Student: The target is a CYTH domain-containing protein from Eubacteriales: MIEVEIKLPLFRRSVTERTLTAFGFKPGNLVKESDFYFTSDFHDFMKTDEALRIRTCDNFNTRETASFLTYKGAKLDTVSTTRKELETRIDDAETTREILISLGYKRLYPVTKLRQYYHKGMMTACVDQVEGLGSFLELEILVNTLEEKENALQSIEALLLDMGSSLRETTRKSYLAMLLSKGSPD

The starting design is a 70-residue minibinder: SEEASLREFLRLLFRLVDDPGDAGAQQQAAELLWRNRDSPELQGALGFFEPEARAAVTRYVREIRARHDQ

Structure prediction before any mutation:
């Protein structure tokens, strides 16, 4: 599964949400996402532009909690945050964390956010409030092949243009990378 | 209910993202936080927001607490 994705910093969250609704997006769930990223000396994901994460989602609409183990491969192009993504549900995030630590992984800075989902056809929009960073929009389409990626990216770019934005205003930095920059000298 | 209070609290905090100086929203959020002060969810939600908004809401909570304790 390939995640075709962009990330746009927001200054006016309410304007973005109204625009999504005007373009036919339907509001979905509001979710608290608590992410712990991992790396190791024998496989330094920060150097390889990969990600290993345990995510716990607290769903405000359903009152359910779910956890996931996620691997993201390096970015596949220079204009988006398109990556290979492998994700599986896990029953016990704490035990999974202990397994990773026992295998020699170490935990990185946590990323915690409130995420409001919006849906239209194959496109998912996420309006995020990220602890320590502020507000962001993510637009995502999941595809099976790299051949499908270009059509998916074109759809995302068309929406950005209709919203008065463009790919040039997006960032390719992950929330983890942004948070680590704030805690380290540049 | 606690769910309804959390949803209204988040609505007010999201309004403060766009308008940080909205004293009415700050005061209403503080009243909700005070009324639900035994709930870790509302206090935790405040942590997702900018320091200015957090400080403003917290300031009003201190005023409400002071009046309650008189």

How does it sit?

Tutor: Its first helix runs from target F60 and R63 to target R12, R13 and S14, while binder loop residues F48 and F49 rest on the target's strands. All structures and outcomes here are computed, not measured.

Student: Binder L10 touches target F60, F14 meets target R13 and Q129, and F48 lies among target K32, T112, K113, L114 and E131. Does L10F/F14W/F48N change the hold?

Tutor: Yes, the predicted hold is far weaker, with no reliable pose. Removing the well-packed loop ring may be responsible, though the bulkier helix residues could contribute.

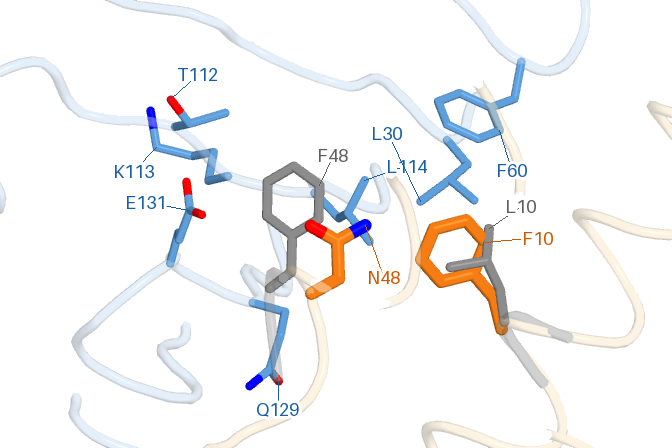
F48N and L10F overlaid on the parent pose near target F60 and L114, with old side chains gray, new ones orange and target residues blue. Throughout, dashed lines are the polar contacts of just the one model drawn; the text follows the consensus of the predictions, so the two can differ.

Student: Binder L6 touches target F60, L33 has no steady partner, and F48 covers the strands. Does L6V/L33I/F48Y strengthen binding?

Tutor: Yes, predicted binding improves, and this becomes the parent sequence. V6 keeps target F60, Y48 lies against target K113, L114, Q129 and E131, and binder G47 gains a backbone hydrogen bond to target G132, although binder F49 loses its contacts. Tyrosine may suit this partly polar patch, but its effect isn't isolated.

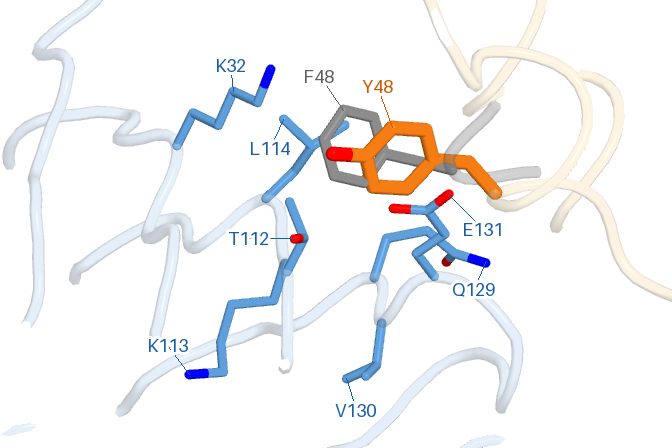
F48Y beside target K113, L114, Q129 and E131.

Student: Binder F14 touches target R13, D18 hydrogen-bonds to target R13 and S14, and F49 is now unengaged. What's the verdict on F14E/D18R/F49L?

Tutor: Unfavorable: much weaker predicted binding, and no dependable placement. Aspartate can accept hydrogen bonds from the target's backbone, a role arginine probably cannot fill.

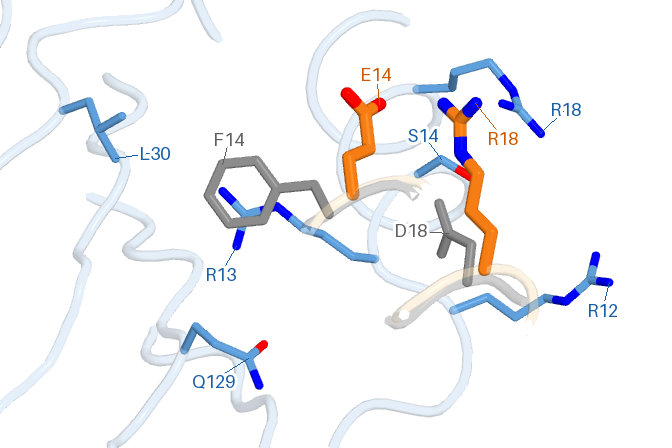
D18R and F14E overlaid on the parent pose near target R13 and S14.

Student: Binder E3 forms a salt bridge with target R63, while F14 and D18 meet target R13. Does E3L/F14Y/D18G hold differently?

Tutor: Yes, it loses much of its modelled hold and has no clear pose. Removing both acidic side chains may loosen both ends of the helix.

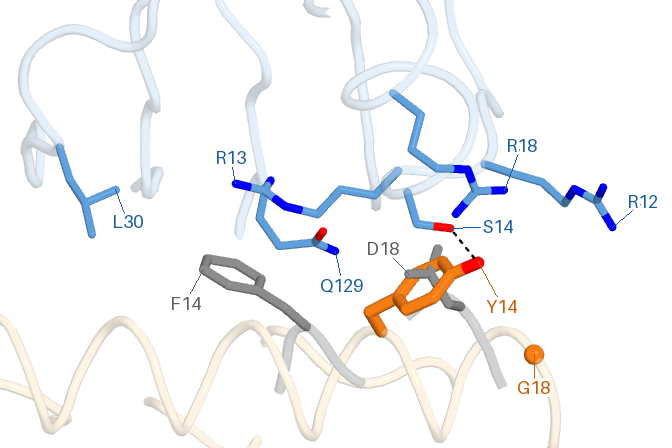
F14Y and D18G near target R12, R13 and S14.

Student: Binder D18 bonds to target S14, G47 bonds to target G132, and E50 grazes target Q129. Does D18N/G47L/E50D strengthen binding?

Tutor: No, predicted binding falls sharply, leaving the pose uncertain. Asparagine lacks the charge, and leucine may resist a loop shape that glycine allows.

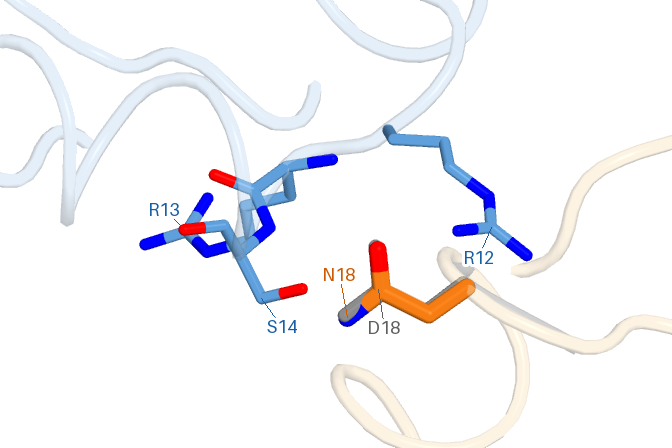
D18N overlaid on the parent pose near target R12, R13 and S14.

Student: V17R/D18E/G47D changes those same hydrogen-bonding positions, plus binder V17, which skims target F11 and R13. What's the verdict?

Tutor: Strongly unfavorable in the prediction, with no settled pose. The new arginine might be repelled by target R13, and glutamate may overreach where aspartate fits.

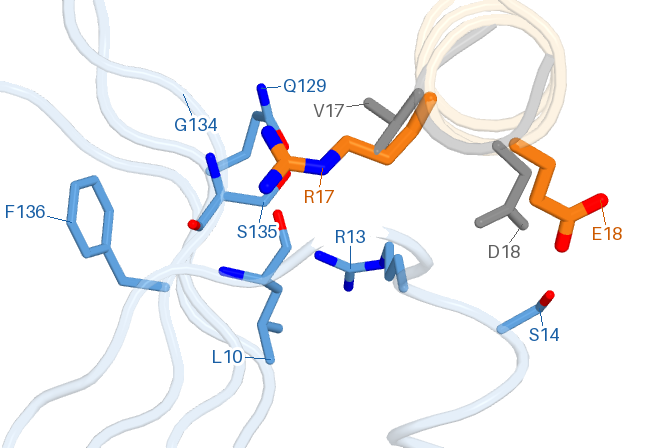
V17R and D18E overlaid on the parent pose near target R13, S14 and Q129.

Student: V17A/D18P/E50M replaces the binder's partner for target S14 and its lightly touching V17 and E50. Does the hold change?

Tutor: Yes, the expected hold is far poorer, and no convincing pose emerges. Proline removes the side-chain hydrogen bonds and may distort the helix.

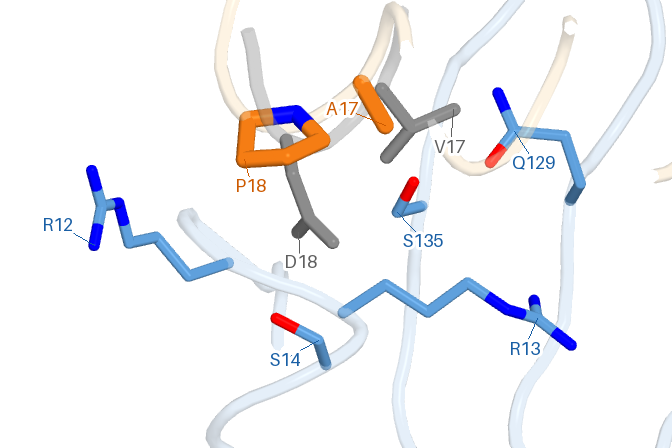
D18P and V17A overlaid on the parent pose near target R13 and S14.

Student: Binder F14 leans on target R13, while D38 and F49 lack steady contacts. Does F14L/D38G/F49L strengthen binding?

Tutor: No, computed binding is much weaker, without a trustworthy pose. Leucine may fit against the arginine less well, or glycine may loosen its loop.

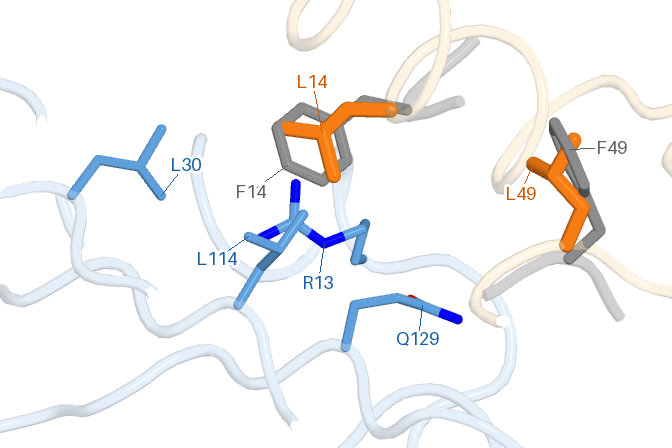
F14L and F49L near target R13, L114 and Q129.

Student: What's the verdict on F14G/D18L/E50R, where the binder meets target R13 and S14 and brushes target S135?

Tutor: Unfavorable: predicted binding drops steeply, and placement is unresolved. Neither glycine nor leucine offers a polar side chain to this polar site, which probably matters.

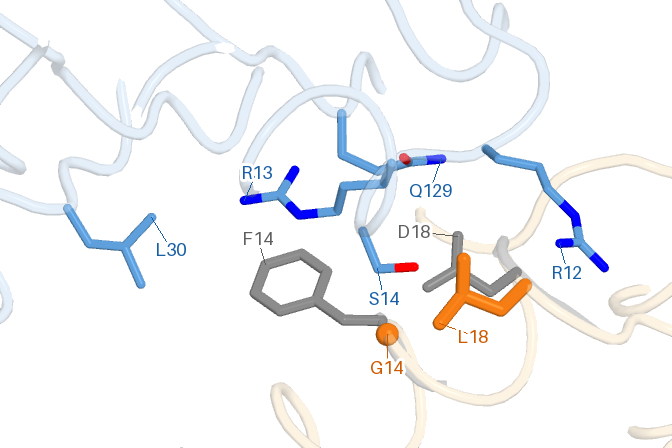
D18L and F14G overlaid on the parent pose near target R13 and S14.

Student: F14Q/D18E/G47V replaces the binder's partners for target R13, S14 and G132. Does this mutant hold differently?

Tutor: Yes, far more weakly by prediction, with no credible pose. Keeping the charge at binder position 18 doesn't protect it, although either other replacement could be responsible.

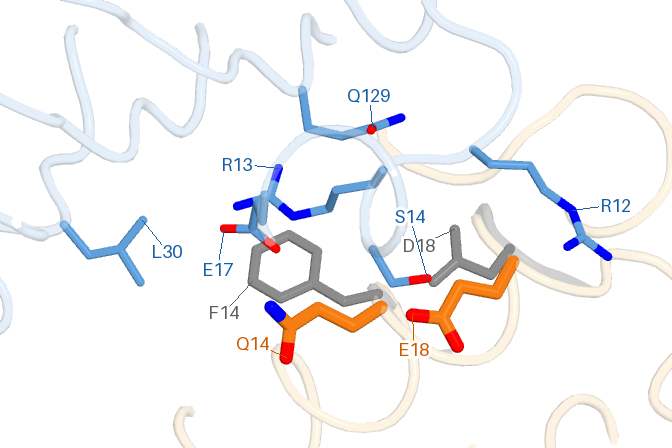
F14Q and D18E overlaid on the parent pose near target R12, R13 and S14.

Student: Binder F14 rests against target R13, while Q43 and Y60 have no steady partners. Does F14D/Q43R/Y60R strengthen binding?

Tutor: Yes, predicted binding is far stronger, making this the parent sequence. D14 forms a salt bridge with target R13, R43's backbone bonds to target K32, and R60 stays unengaged. The pose shifts: binder E3 trades target R63 for F60 and N61, and binder V6 reaches target L30. Charge pairing plausibly helps, yet the earlier mutant carrying F14E fares badly, perhaps because it also loses binder D18. No replacement earns sole credit.

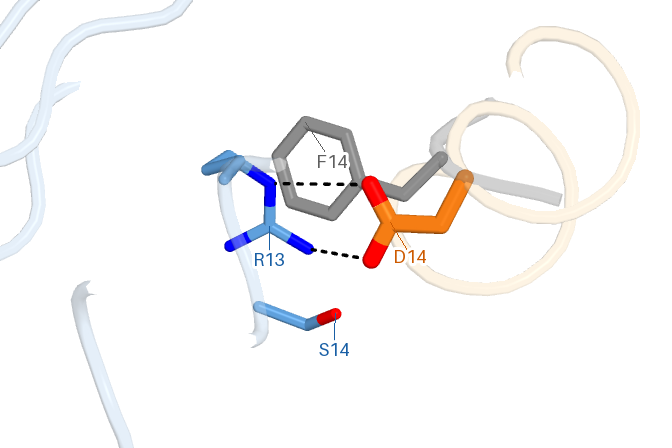
F14D near target R13 and S14, with the old binder overlaid on the new pose.

Student: Binder D14 now pairs with target R13, E41 touches target F60, and F49 remains free. What's the verdict on D14L/E41N/F49L?

Tutor: Unfavorable: much weaker modelled binding, with no reliable pose. Leucine cannot keep the salt bridge, a likely contributor.

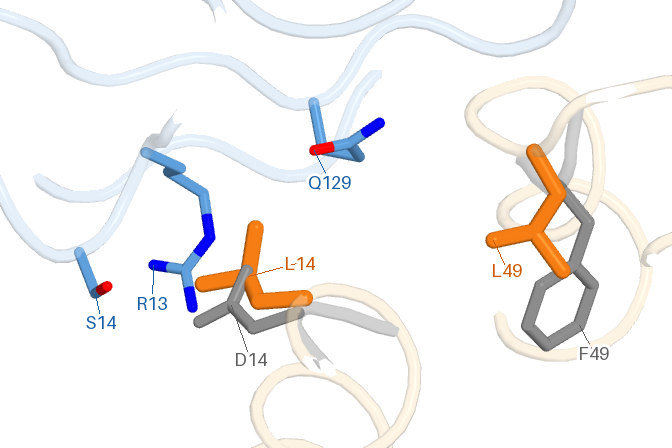
D14L and F49L overlaid on the parent pose near target R13 and Q129.

Student: Binder L13 contacts target Q129, V17 contacts target F11, and G44 grazes target E131. Does L13Q/V17I/G44N alter the hold?

Tutor: Yes, the predicted hold weakens greatly. Q13 adds a hydrogen bond to target Q129, and I17 and N44 keep similar contacts, but the bonds to target N61 and K32 disappear. Those losses may outweigh the local gain.

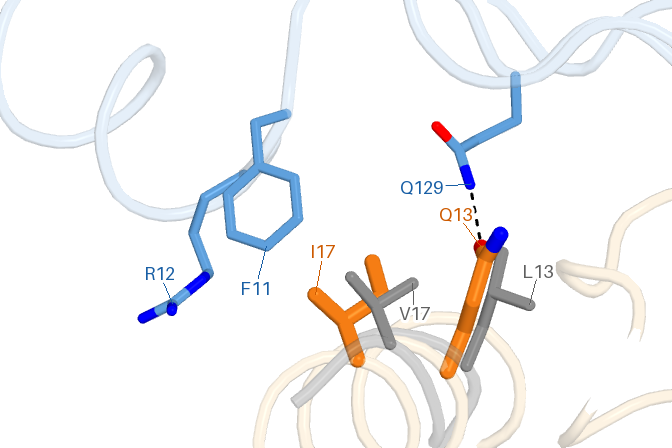
L13Q and V17I near target F11, R12 and Q129.

Student: Binder E3 bonds to target N61, F9 touches target L114, and Y48 covers target L114, Q129, V130 and E131. Does E3Q/F9Y/Y48F strengthen binding?

Tutor: No, computed binding is far weaker. Q3 touches target F60 without bonding to N61, Y9 and F48 lose target L114, and the backbone bond to target G132 goes. That bond arrives and leaves with binder Y48, suggesting tyrosine helps position the loop.

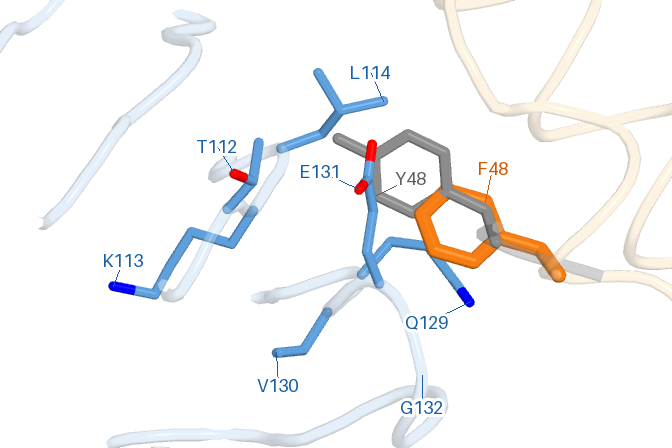
Y48F near target L114, Q129, E131 and G132.

Student: Binder L10 nestles among target R13, L114 and Q129, while A4 and A45 lack steady contacts. What's the verdict on A4E/L10Y/A45M?

Tutor: Unfavorable: a large predicted loss. Y10 keeps target R13 and L114 but loses Q129, and E4 and M45 remain unengaged. The larger ring may displace the helix, since binder V6 and R7 lose some packing. Binder E41 also approaches target D58, a possible repulsion.

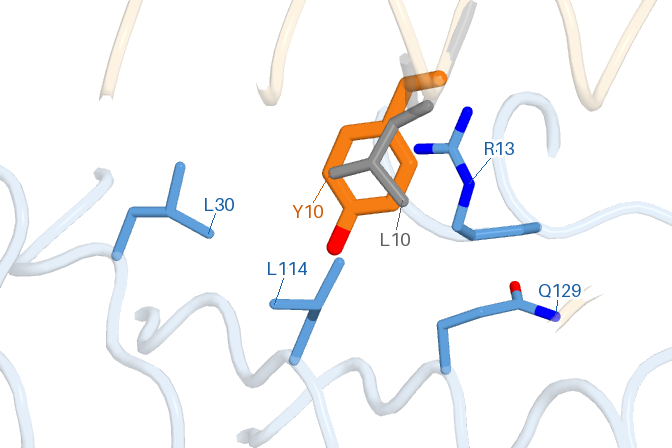
L10Y near target R13, L30, L114 and Q129.

Student: Which design is best overall?

Tutor: The one carrying L6V/L33I/F48Y and F14D/Q43R/Y60R, predicted to bind far better than the start, with a confidently modelled interface: SEEASVREFLRLLDRLVDDPGDAGAQQQAAELIWRNRDSPELRGALGYFEPEARAAVTRRVREIRARHDQ

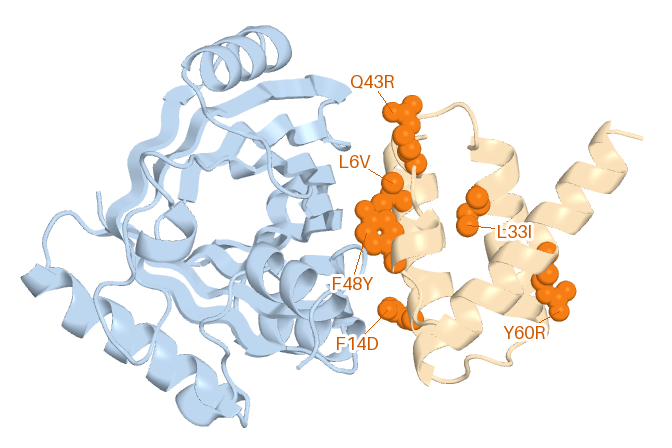
The final complex, with the target pale blue, the binder pale orange and side chains differing from the start as orange spheres.

Student: What does this target want from a binder?

Tutor: The predictions favor aspartates at binder positions 14 and 18, pairing with target R13 and R12, and E3 and R7 bonding to target N61 and Q116. Nonpolar V6, F9, L10, L13 and V17 cover target F11, L30, F60, L114 and Q129. In the binder's loop, they favor tyrosine at 48 against the strands, glycine at 47 beside target G132, and backbone bonds to target K32.

Because the replacements come in groups, individual warnings are tentative. Still, the predictions argue against replacing binder D18 or G47, removing D14's charge, putting an aromatic ring at position 10, or giving up Y48.